# Substitutions in a minibinder against a DUF3168 protein

The target is a DUF3168 domain-containing protein from Sphingomonas.

Target sequence: MTSATAACEIMAYEQLDAGIAGASVFQDVPDDAPLPLIIIGDMESTPFASTDDPDRRITLTLVVVTEGDERAPCCDLQDQIETILAGQSFLVDGWNLHVSLESSDAALSDDGSGYVGTTILTILAFRED

Starting binder sequence: SKEEKKEYKKEEIKLQIYLDYLLKYSDDEEEKKIAKEIKKAANKGVEVTLEEIKELMEELEDFLEEFKEEYPEEWKEIEEKLKELQ

Predicted complex (target, then binder):
Amino acid sequence: MTSATAACEIMAYEQLDAGIAGASVFQDVPDDAPLPLIIIGDMESTPFASTDDPDRRITLTLVVVTEGDERAPCCDLQDQIETILAGQSFLVDGWNLHVSLESSDAALSDDGSGYVGTTILTILAFRED
Amino acid sequence: SKEEKKEYKKEEIKLQIYLDYLLKYSDDEEEKKIAKEIKKAANKGVEVTLEEIKELMEELEDFLEEFKEEYPEEWKEIEEKLKELQ
């Protein structure tokens, strides 16, 4: 039985790999990965209603990394992520996943060579009946 | 009760869909600020009751009526997603 967290990771990778234009999508980033890229990052899972409820509320962090001195390429990729995922529902390995946007920001990278975008999604993961 | 849990889940998904569309398309910064606050309140998880979800939904009613008039195609998308919840 796939966990809610594993189902969310599968959903995010499959949807973004198929839908994103102009960036590579990674769960584990190779050493020489090309930019721009999108990282499927940390997930936090909490019970939806009670400890006996198998349903979960999951927070998924997606990280966008771009090069250059402009913010727009990073924001454009974040807009694509939101179009593909936010407000959408998916069925993966027996889980109904309902995705919403929690927050999105973009900031200059630590060395100033590009931008790092952080998109946080809330996913309501309900077991299929 | 099981029936209340099912209703809560559907109402929360509905609320999140509305909030996502308002945040994406509204050009009114005060509406976006209120929508963000409502989203934070809804995402508190087990501390949020069905009654509180319905109260949050009521706070959006005027915004949604304006949204429907201004963005009719996007409103159709919302209606299709809500039908799938049934």
């Amino acid at each position: 039985m796939t966990s809610a967290t594993a189902a969310c990771e599968i959903m995010a990778y499959e949807q973004l790999d198929a839908g994103i234009a102009g960036a590579s999508v990674f769960q584990d980033v190779p050493d020489d990965a090309p930019l721009p890229l999108i990282i499927i990052g940390d997930m936090e899972s909490t019970p939806f209603a009670s400890t006996d409820d198998p349903d979960r509320r999951i927070t998924l962090t997606l990280v966008v990394v771009t090069e250059g001195d402009e913010r727009a390429p990073c924001c454009d990729l974040q807009d694509q992520i939101e179009t593909i995922l936010a407000g959408q529902s998916f069925l993966v390995d027996g889980w109904n996943l309902h995705v919403s946007l929690e927050s999105s920001d973009a900031a200059l990278s630590d060395d100033g060579s590009g931008y790092v975008g952080t998109t946080i999604l809330t996913i309501l993961a309900f077991r299929e009946d | 009760s099981k029936e209340e849990k099912k209703e809560y889940k559907k109402e929360e998904i509905k609320l999140q869909i509305y909030l996502d569309y308002l945040l994406k398309y509204s050009d009114d910064e005060e509406e976006k600020k209120i929508a963000k606050e409502i989203k934070k309140a809804a995402n508190k998880g087990v501390e949020v009751t069905l009654e509180e979800i319905k109260e949050l939904m009521e706070e959006l009613e005027d915004f949604l009526e304006e949204f429907k008039e201004e963005y009719p195609e996007e409103w159709k998308e919302i209606e299709e997603k809500l039908k799938e919840l049934q």

All structures, and all verdicts on whether a substitution helps, harms or preserves binding, are computed rather than measured.

## Helix 1 and the edges of the site

The first mutant, p.Lys24Tyr, replaces a lysine on binder helix 1 that only grazes the target's Thr83. It ranks about level with the starting design, which remains the parent sequence, the design on which each new mutant is built. Tyr24 just brushes target Glu82, so the position probably lies too far out for a ring to add much.

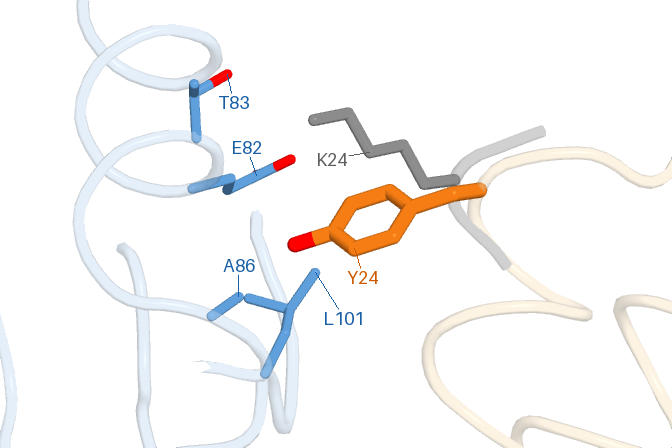
Close-up of p.Lys24Tyr, with the old side chain gray, the new one orange, and target Glu82, Thr83, Ala86 and Leu101 blue. These views use one predicted model apiece and draw its polar contacts as dashes; the text goes by what most predictions agree on, which may be fewer bonds.

In p.Glu12Asn/p.Asp20Ile, helix 1 gives up two acids. Glu12 lies against target Phe48 and Leu124 and forms a salt bridge with Arg57, while Asp20 touches target Ser100 and hydrogen-bonds to the backbone of Gly87 and Leu101. The mutant ranks worse. No reliable model of the complex emerges; lost polar contacts may be responsible, but neither substitution can be singled out.

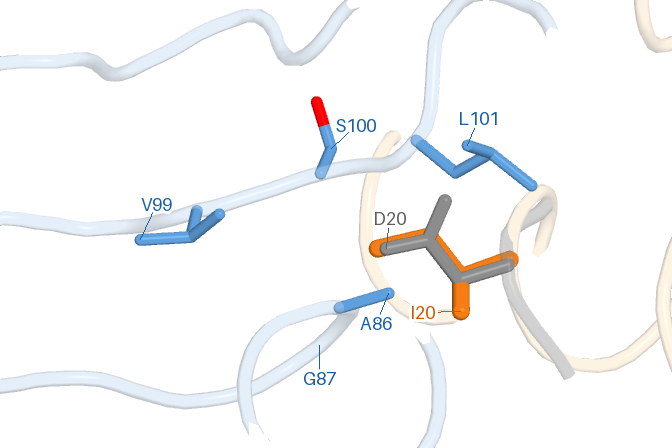
The p.Asp20Ile substitution, laid onto the parent's pose, with target Ala86, Gly87, Ser100 and Leu101.

On binder helix 4, p.Leu85His changes a leucine that scarcely reaches target His98. The ranking hardly moves, and the parent sequence stays. His85 hydrogen-bonds to target Ser89 and leans on His98, but such contacts near the binder's end may do little more than replace those with water.

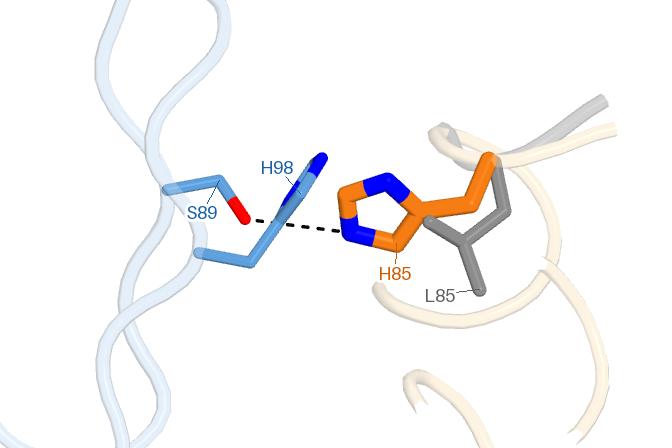
The p.Leu85His substitution beside target Ser89 and His98.

Back on helix 1, p.Lys9Arg alters a lysine that lies against target Phe48 and Phe126 and pairs with Asp55. This mutant ranks far better and becomes the parent sequence. Arg9 keeps the contacts with target Asp55 and Phe126, adds a salt bridge to Asp129 and hydrogen-bonds to the backbone of Arg127. Since the charge is unchanged, the likely advantage is arginine's flat guanidinium group, which reaches farther than lysine's amine and spreads its hydrogen bonds more widely.

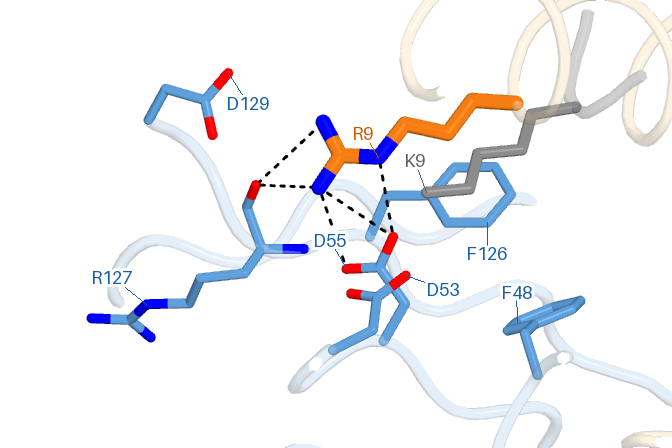
The p.Lys9Arg substitution among target Phe48, Asp55, Phe126, Arg127 and Asp129.

With p.Glu12Met/p.Asp20Leu, two binder acids become hydrophobic. In the parent, Glu12 touches target Phe48 and pairs with Arg57, and Asp20 hydrogen-bonds to target Ser100. The pair ranks better, and both substitutions are carried forward. Met12 settles against target Phe48 and Leu124, and Leu20 against target Ala86. Covering these nonpolar surfaces plausibly outweighs the lost polar contacts, although this mutant cannot divide the credit.

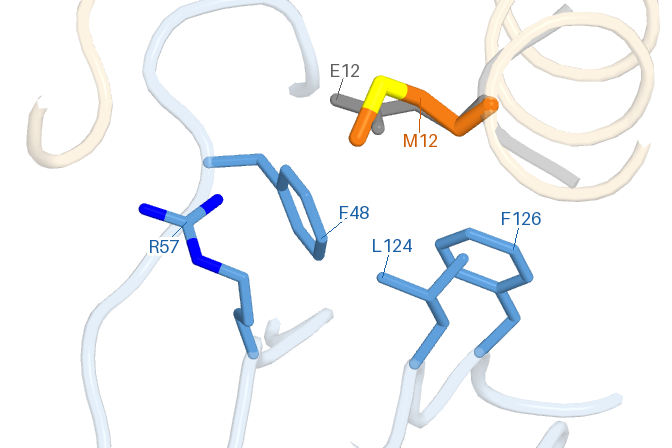
The p.Glu12Met substitution with target Phe48, Arg57, Leu124 and Phe126.

## Helix 3 and the face toward target His98 and Phe126

The substitution p.Glu59Lys reverses a charge on binder helix 3, at a position with no lasting target contact. It ranks better and joins Arg9, Met12 and Leu20 in the parent sequence. Lys59 also stays clear of the target, though binder Asn43 gains a hydrogen bond to target Arg57. Direct contacts do not explain the gain; a longer-range electrostatic effect is one possibility.

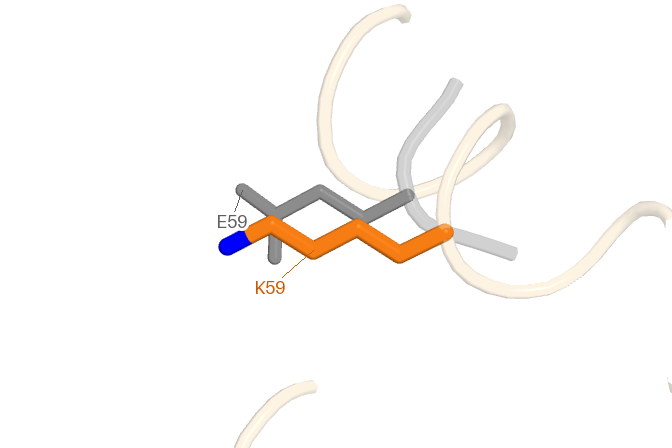
The p.Glu59Lys substitution, with no target residue near enough to draw.

The mutant p.Ile13Leu/p.Leu20Gln changes Ile13, which rests on target His98 and Phe126, and Leu20, which rests on target Ala86. It ranks far worse. Leu13 keeps its predecessor's partners and adds target Leu124, whereas Gln20 only skims the surface around target Ala86 and Ser100. Losing the nonpolar contact at binder position 20 is a plausible cost, but the altered shape at 13 could also matter.

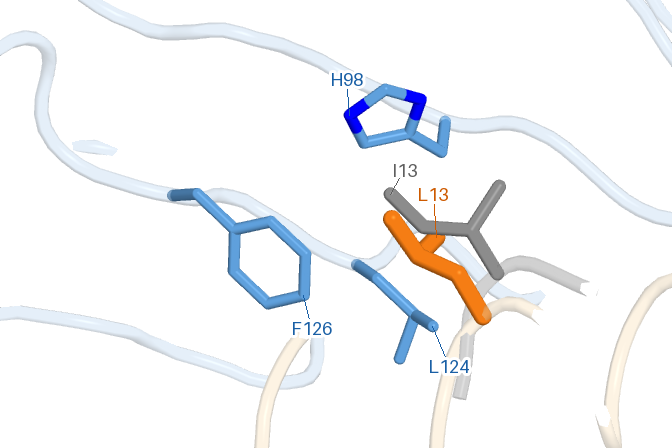
The p.Ile13Leu substitution against target His98, Leu124 and Phe126.

In p.Arg9Lys/p.Gln16Met, the binder exchanges the arginine that engages target Asp55, Phe126 and Arg127, along with a glutamine that hydrogen-bonds to the target's His98 backbone and touches Ser100 and Leu124. The result ranks far worse than the parent sequence. Lys9 still pairs with target Asp55, and Met16 covers much the same surface as glutamine. Neither bonds to the target backbone, however, which probably accounts for the drop.

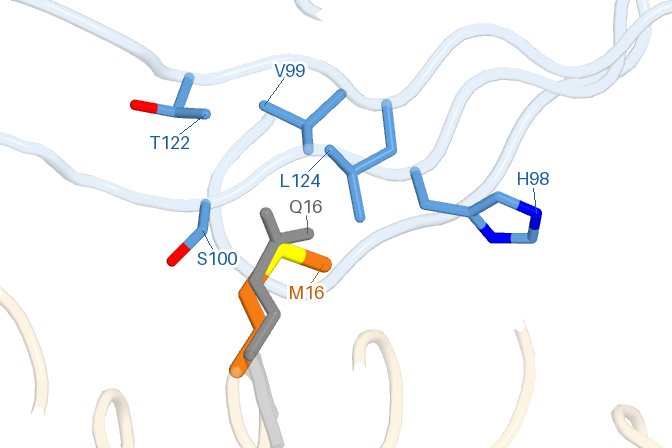
The p.Gln16Met substitution with target His98, Ser100 and Leu124.

## The loop by target Phe48 and the surrounding helices

A binder loop residue in slight contact with target Phe48 loses its side chain in p.Glu47Gly. The mutant ties, roughly, with the parent and is not kept. Gly47 makes a backbone-to-backbone hydrogen bond with target Phe48, a gain that glycine's extra flexibility may offset.

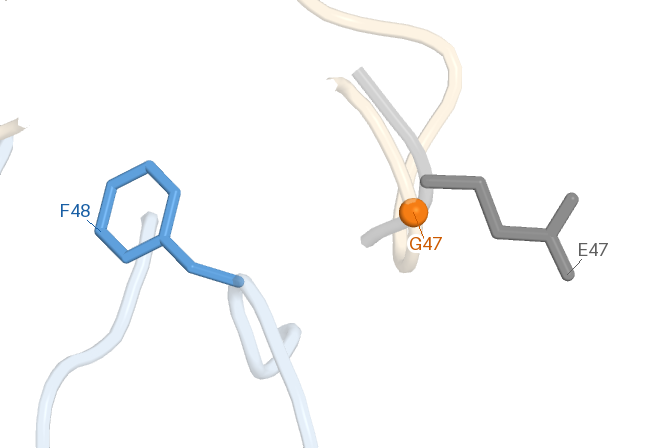
The p.Glu47Gly substitution next to target Phe48.

Nearby on binder helix 2, p.Lys44Glu reverses the charge of a residue with no persistent partner on the target. The ranking is essentially unchanged, so Lys44 stays. Glu44 finds no partner either, and small shifts in contacts elsewhere appear to have little net effect.

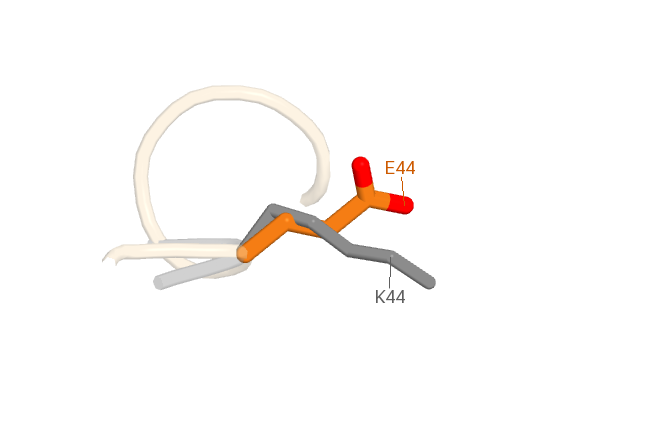
The p.Lys44Glu substitution, with no target residue within drawing range.

The mutant p.Arg9Lys/p.Ile13Leu makes two chemically conservative swaps on helix 1, where Arg9 meets target Asp55, Phe126 and Arg127, and Ile13 meets target His98 and Phe126. It ranks far worse, and the binder cannot be placed on the target with confidence. The earlier gain from arginine suggests that its removal contributes, while the share due to Leu13 is unknown.

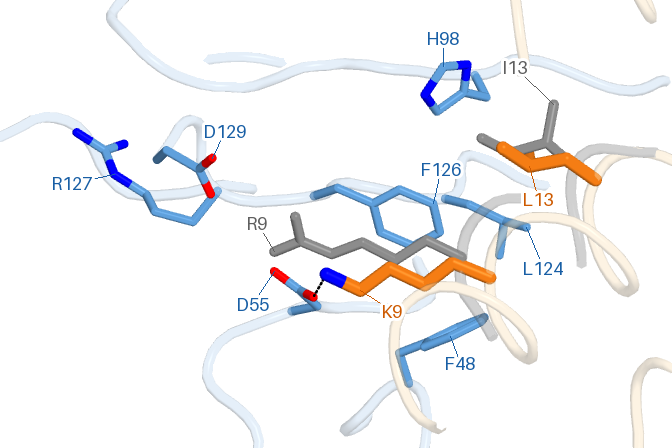
The p.Arg9Lys/p.Ile13Leu pair with target Asp55, His98, Phe126, Arg127 and Asp129.

On binder helix 3, p.Phe63Leu shrinks a hydrophobic residue that has no regular contact with the target. This ranks about the same and is not adopted. Leu63 likewise stays out of the interface, and the fold seems to tolerate the smaller side chain.

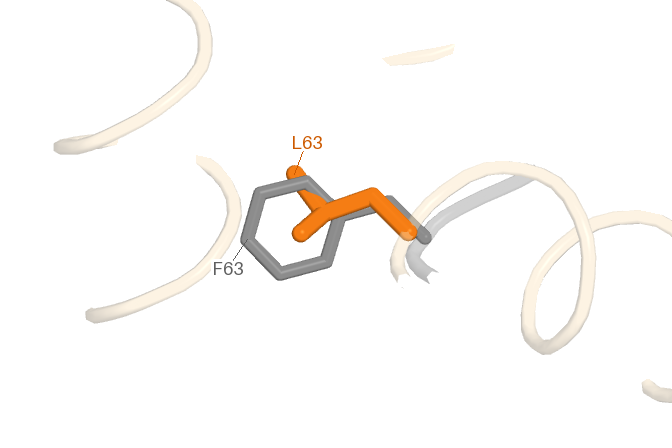
The p.Phe63Leu substitution, with no target residue close enough to show.

With p.Lys39Glu, an acid replaces the helix 2 lysine that hydrogen-bonds to the backbone of target Glu102. The mutant ranks far worse and yields no trustworthy arrangement of the complex. Glutamate cannot donate a hydrogen bond to a backbone carbonyl, and it may also be repelled by the target's Glu102 side chain. That could explain why the same reversal is harmless at binder position 44 but costly here.

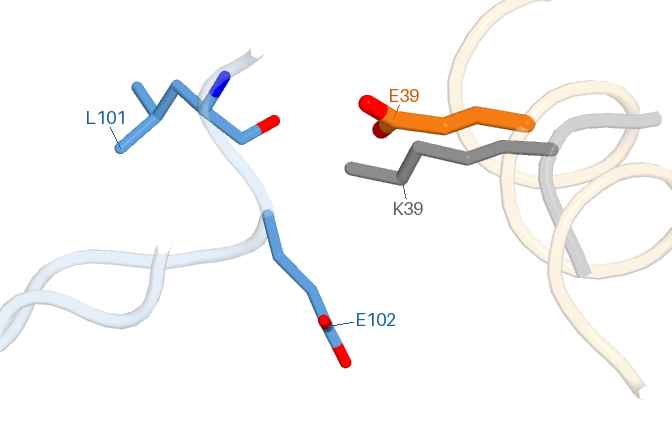
The p.Lys39Glu substitution beside target Leu101 and Glu102.

In p.Met12Val/p.Glu47Phe, the outgoing methionine lies on target Leu124 and the glutamate just reaches target Phe48. There is no clear change in rank, and the parent sequence stands. Val12 preserves the contact with target Leu124, while Phe47 meets target Ala49. A smaller hydrophobic residue may suffice at binder position 12, unless the two substitutions are compensating for each other.

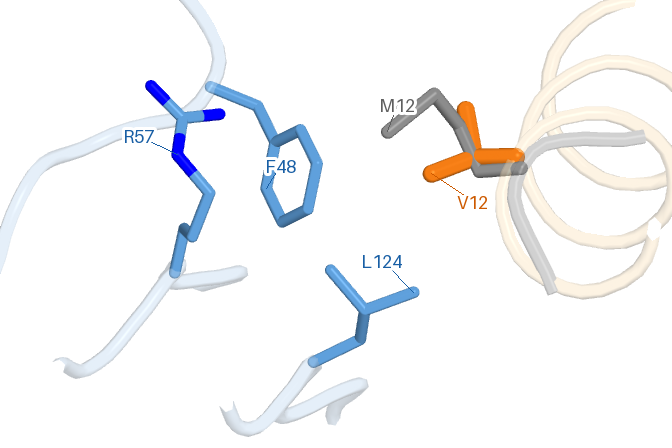
The p.Met12Val substitution with target Phe48, Arg57 and Leu124.

Two large rings enter with p.Ile13Trp/p.Val46Trp. Ile13 sits on target His98 and Phe126, and the loop's Val46 lies along target Pro47, Phe48 and Ala49. This combination ranks far worse. Trp13 leaves target Phe126 for Gly87 and Val99 while keeping His98, and Trp46 loses target Phe48. Binder Gln16 also loses its hold on target His98, Ser100 and Leu124, suggesting that added bulk at one or both positions unseats helix 1.

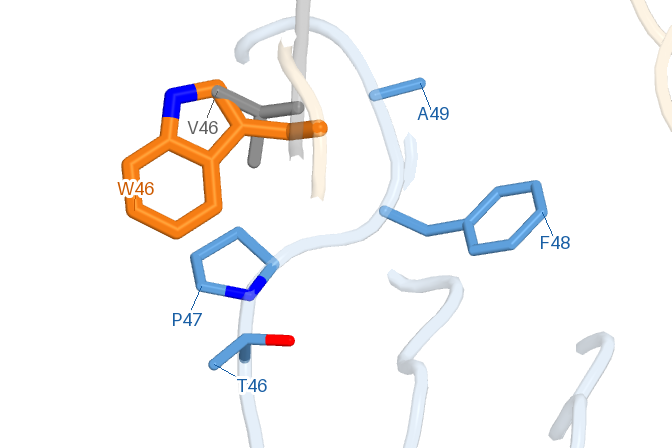
The p.Val46Trp substitution along target Thr46, Pro47, Phe48 and Ala49.

## Helix 1 along target His98, Ser100 and Ala86

Tested alone, p.Gln16Met replaces the glutamine that bonds to the target's His98 backbone and lies over Ser100 and Leu124. It ranks worse. Met16 retains the packing but not the hydrogen bond, so the amide appears to be the valuable part. The drop is smaller than for p.Arg9Lys/p.Gln16Met, consistent with a separate contribution from binder Arg9.

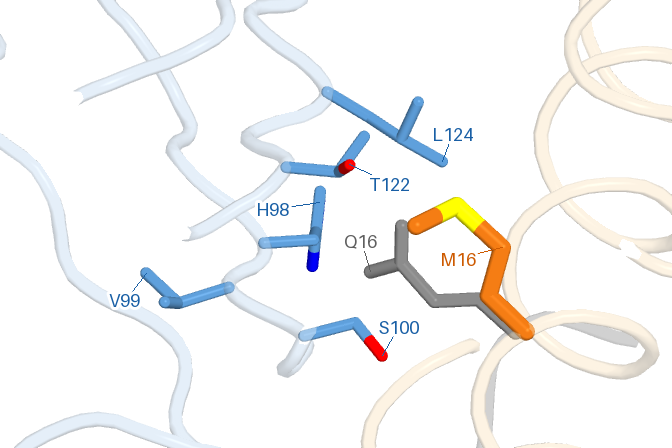
The p.Gln16Met substitution amid target His98, Val99, Ser100, Thr122 and Leu124.

The mutant p.Ile13Leu/p.Val46Glu reshapes the side chain on target His98 and Phe126 and puts a charge where valine meets target Pro47, Phe48 and Ala49. It ranks far worse, with no dependable placement of the binder. A carboxylate probably suits that nonpolar stretch poorly. Yet every mutant containing Leu13 has ranked far worse, so it too is suspect, though never tested alone.

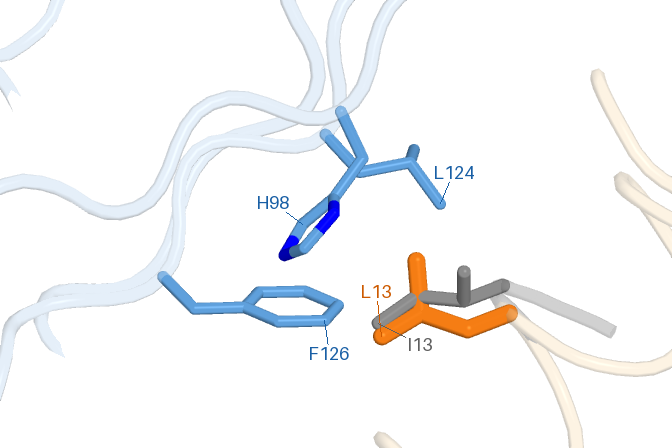
The p.Ile13Leu substitution near target His98, Leu124 and Phe126.

In p.Leu20Ile, the leucine lying against target Ala86 gives way to its isomer. The mutant ranks far worse, and its modelled complex is too uncertain to supply contacts. Isoleucine branches closer to the backbone and favors helices less, so shape may matter here as well as hydrophobicity. The earlier result for p.Glu12Asn/p.Asp20Ile fits that reading.

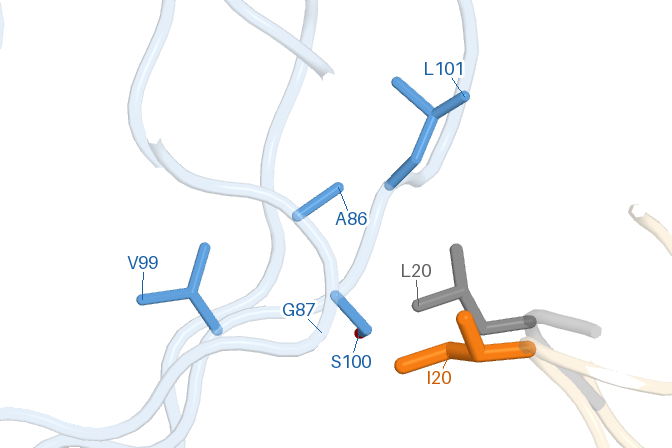
The p.Leu20Ile substitution with target Ala86, Gly87, Val99, Ser100 and Leu101.

The substitution p.Leu20Asp puts the starting residue back in place of the leucine on target Ala86. It ranks worse, so Leu20 is retained. Asp20 recovers its hydrogen bond to target Ser100 but does not pack against Ala86, and that bond may not repay the cost of stripping water from a charged group. This comparison isolates position 20 and suggests that leucine supplies at least part of the gain from p.Glu12Met/p.Asp20Leu.

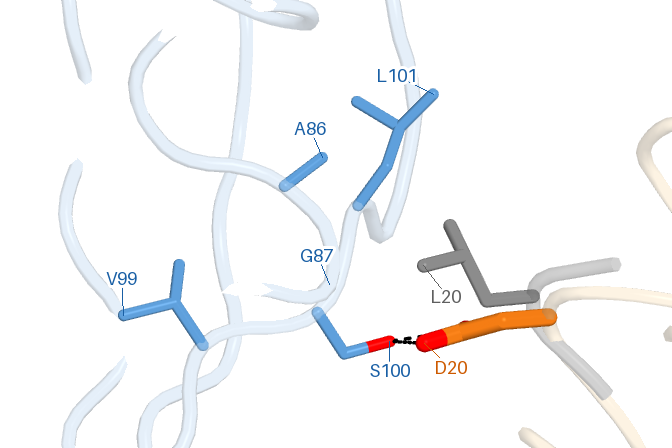
The p.Leu20Asp substitution with target Ala86, Gly87, Val99, Ser100 and Leu101.

## The interface as a whole

The best design overall carries p.Lys9Arg/p.Glu12Met/p.Asp20Leu/p.Glu59Lys. It ranks far better than the starting design, and its interface is predicted with confidence.

Final binder sequence: SKEEKKEYRKEMIKLQIYLLYLLKYSDDEEEKKIAKEIKKAANKGVEVTLEEIKELMEKLEDFLEEFKEEYPEEWKEIEEKLKELQ

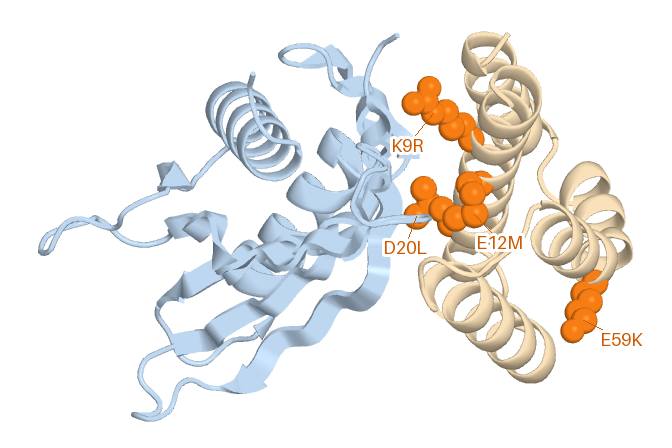
The whole final complex, with the target pale blue, the binder pale orange and the side chains that differ from the start as orange spheres.

The predictions favor a binder whose helix 1 combines closely fitted nonpolar side chains with hydrogen bonds to the target's backbone. Arginine at binder position 9 brings the clearest gain, pairing with target Asp55, resting on Phe126 and bonding to the Arg127 backbone. Glutamine at 16 and, on helix 2, lysine at 39 are also preferred, apparently because they reach the backbone of target His98 and Glu102 respectively.

Among the binder's nonpolar positions, 20 favors leucine against target Ala86, while 12 accommodates methionine, and perhaps valine, over target Leu124. Ile13 on target His98 and Phe126, and Val46 along target Pro47 to Ala49, are best retained, although the evidence comes only from paired substitutions. Away from the interface, binder Lys59 is favored for reasons that remain unclear.

The predictions argue against lysine at binder position 9, methionine at 16, isoleucine or aspartate at 20 and glutamate at 39. Less certainly, they discourage leucine or tryptophan at 13, glutamine at 20, and bulk or negative charge at 46. Substitutions tried at 24, 44, 47, 63 and 85 make little difference, even when they add a hydrogen bond, so predicted binding appears to depend more on the fit of the central side chains than on extra contacts at the rim.